# Editing a minibinder against a bacterial DUF5615 domain-containing protein

Target sequence: MKFLLDVLVERAIAEWLREEGYDVVEVREIDSHLPDSAILQVALQENRIIITMDKDFGELAVRQGHSHCGIIRLPDVTILARKALLQSILQNRSDALSKGALITVGRQKIRIRYR

Starting minibinder: QQQEEEEEIPAAEIYIKVAKEIVKIAGNEKLKNAAKELEKKAKNGDPGFLDAFEKFDKIAKAQ

Predicted complex (target, then binder):
């Protein structure tokens, strides 16, 4: 799987994913000031799942009907918890990710929205 | 027009699974005890399970 991590996601998560053998690009490596629409376009062009902490990605993708290869929004928790949440999604919801789903991890519910 | 399909999953089971993974990786007795409290509250349908997860998260953050 290939990922694109927005600037809000810690570098330690990117490093962990690379250690796990995933192909990871961080938005800060391209341009820290990329607008959200450009991030969506890069992810689509490179077949990358977006990992973000910004709920606006979910709203942009849904409201505007933008094509994407999958989006995971992670909650504002400790980095250890955020890594564990992401690992659980990758292990248990690869079916949703293969369908390009929007996965929003909240405090009370996980919402999975399919195209 | 895109076809929309939504799935909503209660977070309790995912938070329990996450807590168990963290204990497995970096666990100590404080984290194990906090995870047990989280699981107990989630099984009982206790609305305080979110507070229990916040406590677990705080302990994990202090590591």
């Amino acid at each position: 799987m290939k990922f694109l991590l927005d600037v809000l996601v810690e570098r330690a998560i990117a490093e962990w994913l690379r250690e796990e053998g995933y192909d990871v690009v961080e938005v800060r490596e391209i341009d820290s000031h990329l607008p959200d629409s450009a991030i969506l376009q890069v992810a689509l062009q490179e077949n990358r799942i977006i990992i973000t902490m910004d709920k606006d990605f979910g709203e942009l993708a849904v409201r505007q009907g933008h094509s994407h290869c999958g989006i995971i929004r992670l909650p504002d928790v400790t980095i250890l918890a955020r890594k564990a949440l992401l690992q659980s999604i990758l292990q248990n919801r690869s079916d949703a990710l293969s369908k390009g789903a929007l996965i929003t991890v909240g405090r009370q519910k996980i919402r999975i929205r399919y195209r | 027009q895109q076809q929309e399909e939504e799935e909503e999953i209660p977070a309790a089971e995912i938070y329990i699974k996450v807590a168990k993974e963290i204990v497995k990786i970096a666990g100590n007795e404080k984290l194990k005890n906090a995870a047990k409290e989280l699981e107990k509250k989630a099984k009982n349908g206790d609305p305080g399970f979110l507070d229990a997860f916040e406590k677990f998260d705080k302990i994990a953050k202090a590591q």

All structures and binding changes here were predicted, not measured.

## Q2L+E6D

The Q2L+E6D change was predicted to be neutral for binding. Binder position 2 had no lasting contact with the target either way. On the binder's strand, E6 had formed a salt bridge with target R113, and the shorter D6 kept it while adding another to R111. Either acid apparently suited these arginines. The starting design remained the running best.

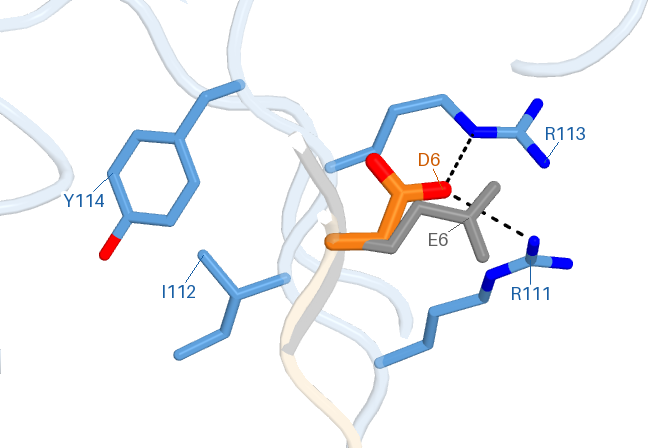
E6D beside target R111, I112, R113 and Y114, with the old side chain in gray, the new one in orange and target residues in blue. Here and below, any dashes link polar atoms that lie close in one sampled model; the description keeps to bonds found in a majority of the models.

## I9D+K17I

Basically, I9D+K17I pushed predicted binding downward. Binder I9 had rested against target R93 and made a backbone hydrogen bond with I110, while K17, in the first helix, had no regular partner. The mutant could not be placed reliably. Putting a charge into a hydrophobic strand position may have been costly, but the edits were not tested apart. Both were dropped.

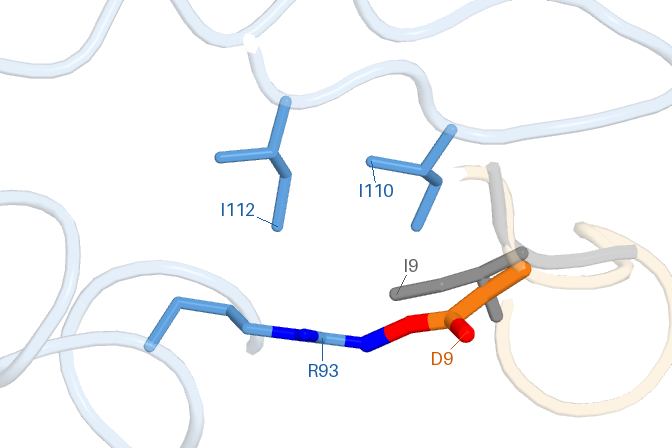
I9D with target R93, I110 and I112.

## A11Q

A11Q was probably a worse binder, going by the prediction, and was discarded. Binder A11, in the first helix, had sat against target Q108 and K109, with a backbone hydrogen bond to Q108. Glutamine gave no trustworthy complex. Such a close backbone approach plausibly left little room for a longer side chain.

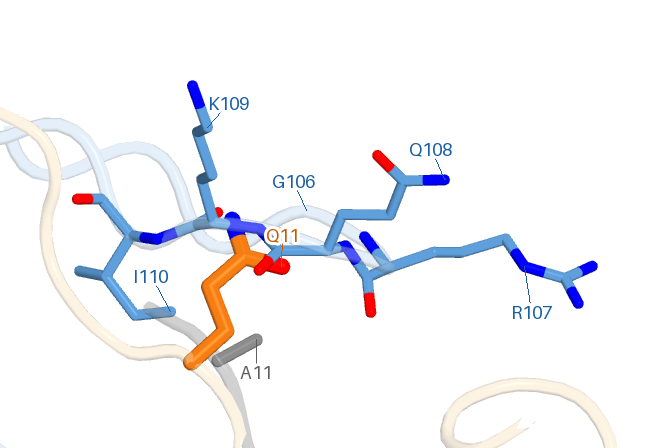
A11Q laid onto the earlier design's pose, with target G106, R107, Q108, K109 and I110.

## Q3S+A26M

The Q3S+A26M change made no real difference to predicted binding. Binder M26 reached properly onto target L80, which alanine had only grazed, and S3 brushed target Y114 and R115. Elsewhere, binder Y15 and D57 gained contact with target G106 and V77, while binder E8 lost its salt bridge to R111. The gains and the loss may have cancelled. Neither edit was kept.

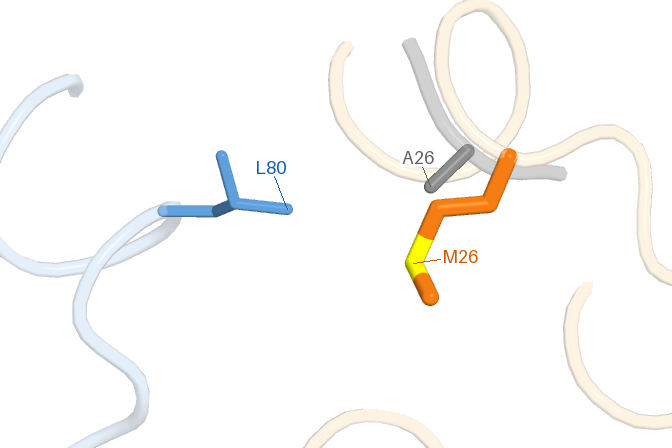
A26M near target L80, with the old binder laid onto the new pose.

## V18I+E54K

V18I+E54K sent predicted binding downward. Binder V18 had nestled against A84 and L85 on a target helix, and E54, in the binder's third helix, had paired with target R107. No reliable binding mode emerged for the mutant. Isoleucine could have crowded the helix, and lysine would face a like charge, so either edit could have been responsible. The running best stood.

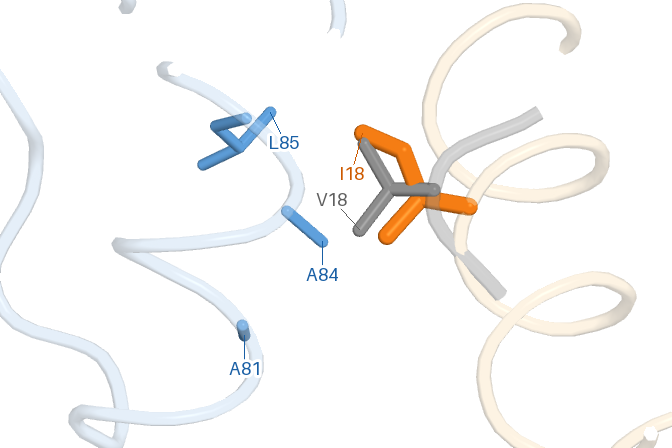
V18I with target A81, A84 and L85.

## E5R+K61R

The modelling marked E5R+K61R as probably a neutral change, and it was not adopted. Binder R5 preserved the backbone hydrogen bond to target Y114, trading E5's packing against that residue for a hydrogen bond to the R115 backbone. Strand pairing uses main-chain atoms, which may explain why it survived a charge reversal. Binder R61 lost the contact lysine had made with target T78.

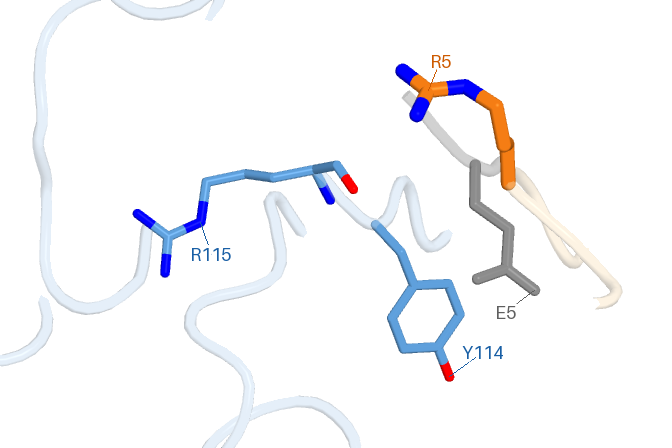
E5R with target Y114 and R115.

## I14A+L50A

The I14A+L50A change was predicted to help binding, and this mutant became the running best. Binder I14 had leaned on target I110, whereas A14 only skimmed it and L85. In the third helix, position 50 switched from target Q108 to R107.

Meanwhile, binder I9 settled against target I110, D51 gained a salt bridge to R107, and D57 met V77, although binder Y15 lost its hydrogen bond to the R107 backbone. Smaller side chains may have let the helices seat better, but the credit belonged to the pair.

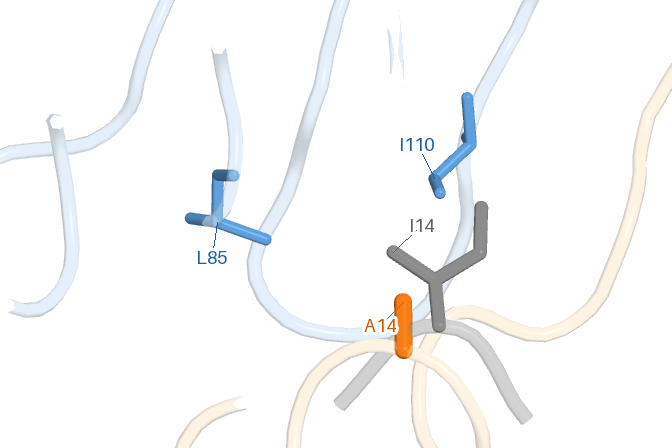
I14A with target L85 and I110.

## A11L

Basically, A11L drove predicted binding far downward, so alanine stayed. The snug fit of binder A11 against target Q108 and K109 gave way to a complex that could not be modelled with confidence. With polar glutamine and hydrophobic leucine both losing here, size looked like the common problem.

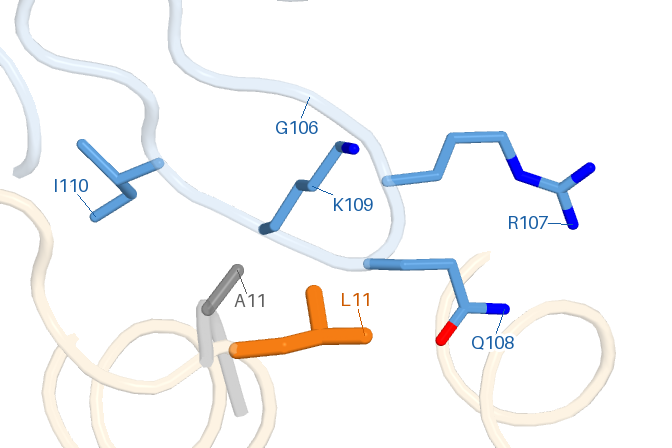
A11L laid onto the earlier design's pose, with target G106, R107, Q108, K109 and I110.

## E7Q+E21S

E7Q+E21S came out of the prediction as probably a better binder and took over as the running best. Binder Q7 retained the backbone hydrogen bond to target I112 but gave up glutamate's hydrogen bond and packing with Y114. Binder S21 lightly touched target A84, where glutamate had no persistent contact, and binder D57 slipped off V77. These contacts did not explain the gain.

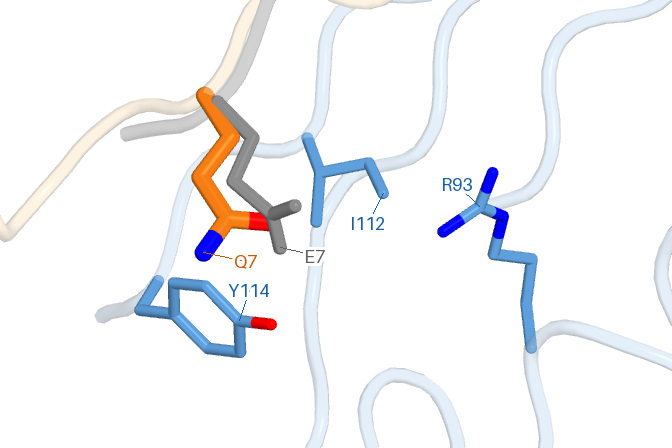
E7Q with target R93, I112 and Y114.

## K61R

The K61R change, this time alone, hurt predicted binding and was rejected. Binder K61 had lain against target T78. Arginine kept that contact and added a salt bridge to D76, plus packing and a backbone hydrogen bond with V77, but it also approached the positive R82. Repulsion might have offset those additions. Since R61 had made no stable contact in E5R+K61R, the new interactions may also have been fragile.

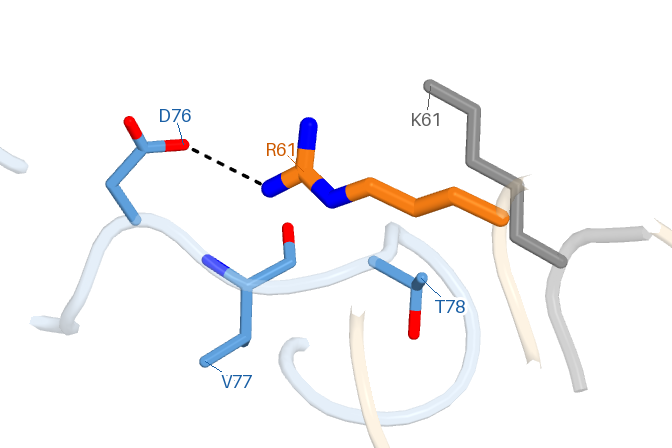
K61R with target D76, V77 and T78.

## P10Q+A50P

Basically, P10Q+A50P pushed predicted binding sharply downward, and neither edit survived. Binder position 10 grazed target Q108 and K109 with either residue, while P50 added Q108 to alanine's contact with R107. Along the strand, binder E6 lost its salt bridge to target R113, and E8 stopped resting on R111. Proline lacks a backbone NH and could have distorted the third helix, though this mutant did not isolate it.

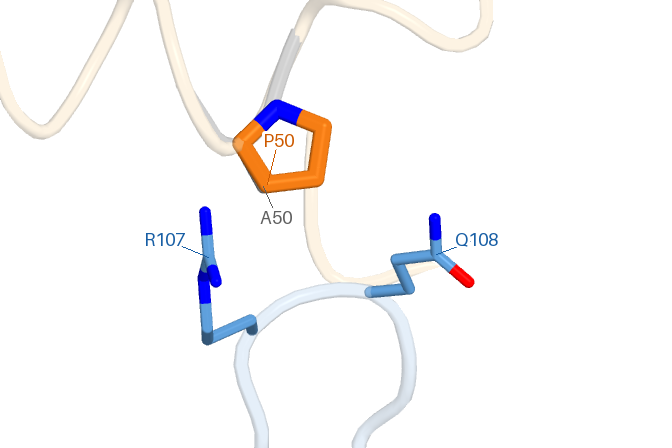
A50P with target R107 and Q108.

## A62Q

By prediction, A62Q was probably a worse binder, and it was set aside. Neither residue at this position near the binder's C-terminus engaged the target consistently. Binder E5 gained contact with target Y114, so the interface offered no explanation for the decline.

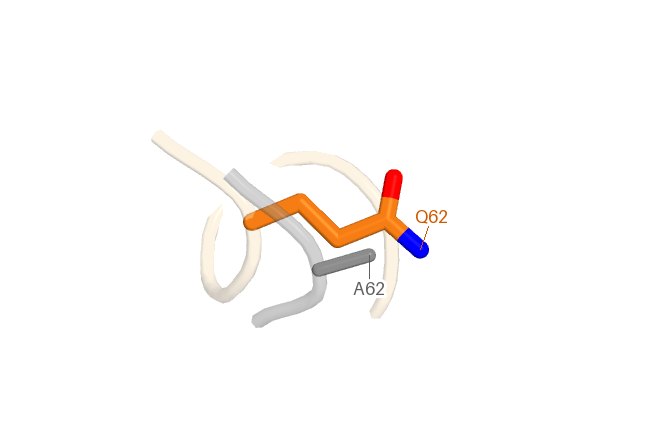
A62Q, with no target residue close enough to be drawn.

## V18A

The V18A change improved predicted binding and joined the running best. Binder V18 had touched target A81, A84 and L85, and alanine kept A84 and L85. A methyl group seemed sufficient here, perhaps letting the two helices lie together more comfortably. Alanine also favors a helix more than beta-branched valine does.

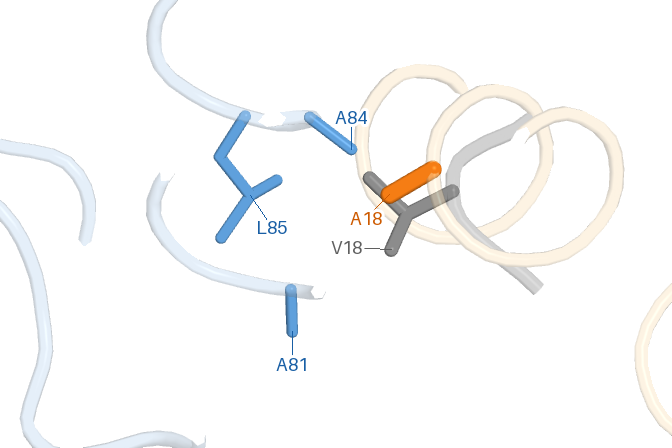
V18A with target A81, A84 and L85.

## A60L

Basically, A60L moved predicted binding upward, and it was carried forward. Binder A60, late in the third helix, had not engaged the target, but leucine reached T78 and L80. It likely covered hydrophobic surface that alanine had left open. Binder P47 and F49 also gained contacts with target Q108, and binder D57 returned to V77.

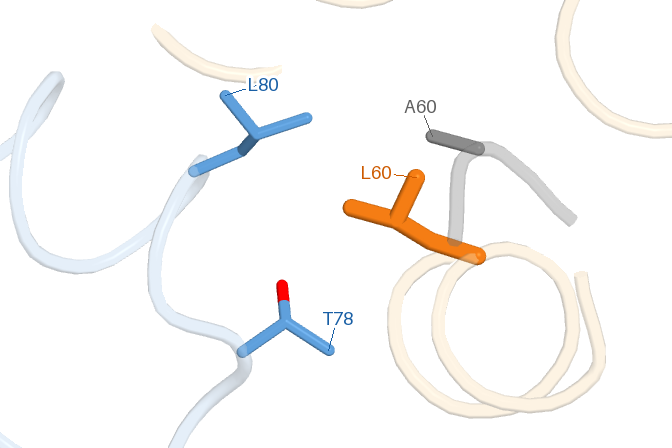
A60L with target T78 and L80.

## E4Q+F49W

E4Q+F49W was modelled as probably a better binder and became the running best. In the binder's N-terminal loop, Q4 gave up glutamate's salt bridge to target R113 and only brushed V62, R113 and Y114. Binder W49 lay against target Q108, as phenylalanine had.

Binder Y15 shifted from target R107 to V105, while P47 lost its hydrogen bond to Q108 and F53 left A81. The larger ring may have adjusted the helix packing, but the contacts gave no clear reason to credit either edit.

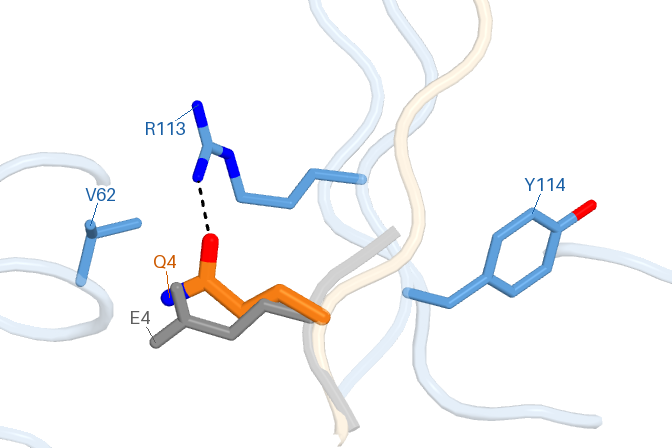
E4Q with target V62, R113 and Y114.

## A11D+A18L

The A11D+A18L change severely hurt predicted binding and was discarded. Binder A11 had fitted against target Q108, K109 and I110, and A18 against A84 and L85. The mutant had no dependable placement. Both edits enlarged positions where alanine had been favored, and aspartate added a charge, so crowding at either site was plausible.

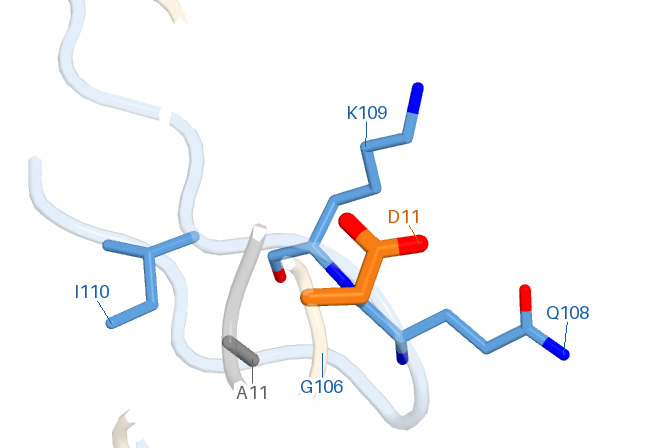
A11D laid onto the earlier design's pose, with target G106, Q108, K109 and I110.

## E8I+P10Q

Basically, E8I+P10Q left predicted binding where it was, and the running best was unchanged. Binder I8 lost glutamate's salt bridge to target R111 but lay along K109 and R111, whose long carbon stems can accommodate a hydrophobic neighbor. Binder Q10 only skimmed target Q108 and K109. Its tolerance here pointed toward A50P as the likelier problem in P10Q+A50P.

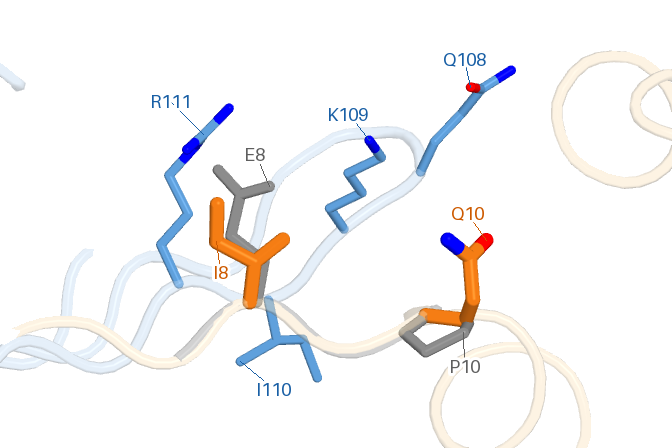
E8I+P10Q with target Q108, K109, I110 and R111.

## E6F+A11W

The prediction marked E6F+A11W as probably a far worse binder, and it was dropped. Binder F6 lay against target R111 and R113 but could not keep glutamate's salt bridges. Binder W11 retained the backbone hydrogen bond to target Q108 and reached S88, I89, V105 and I110. However, binder Y15 lost target V105, and A18 lost A84 and L85. Tryptophan may have wedged the first helix away, with the missing salt bridges possibly adding to the cost.

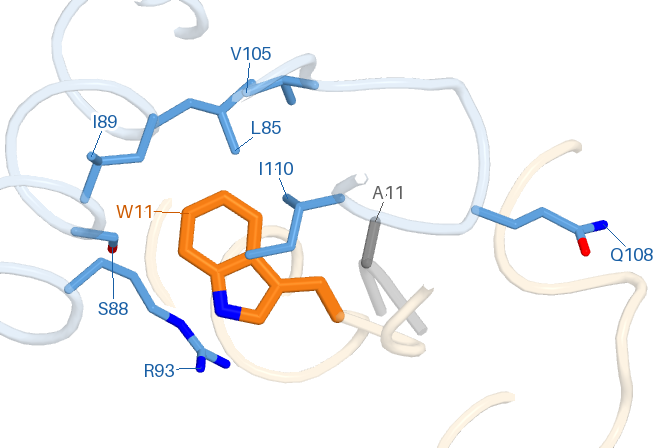
A11W with target L85, S88, I89, R93, V105, Q108 and I110.

## The overall best and what the target wanted

The best design combined E4Q+E7Q+I14A+V18A+E21S+F49W+L50A+A60L. It was predicted to bind far better than the start, with a confidently modelled interface.

Final sequence: QQQQEEQEIPAAEAYIKAAKSIVKIAGNEKLKNAAKELEKKAKNGDPGWADAFEKFDKILKAQ

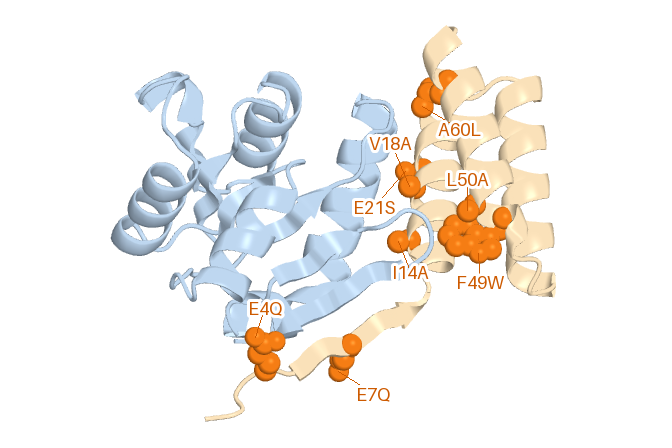
The whole final complex, with the target in pale blue, the binder in pale orange and side chains that differ from the start as orange spheres.

The predictions favored a binder strand whose positions 5, 7 and 9 paired with the backbone of target Y114, I112 and I110. Position 9 was best left hydrophobic, and an acid at 6 suited target R111 and R113. Position 8 tolerated glutamate or isoleucine.

In the first helix, they favored alanine at 11 against target Q108 to I110 and at 18 against A84 and L85. Alanine at 14 also did well, together with alanine at 50. Larger binder residues filled in around them, with Y15 on target L85 and V105, and I22 on L80 and A81.

In the third helix, the favored design placed W49 and A50 by target Q108, the acids D51 and E54 by R107, D57 and K61 by T78, and leucine at 60 across T78 and L80.

The clearest thing to avoid was anything larger than alanine at binder position 11. The predictions also disfavored arginine at 61 and glutamine at 62. Evidence against aspartate at 9, bulk beyond valine at 18, proline at 50 and lysine at 54 came only from paired edits. Extra contacts alone did not guarantee better predicted binding.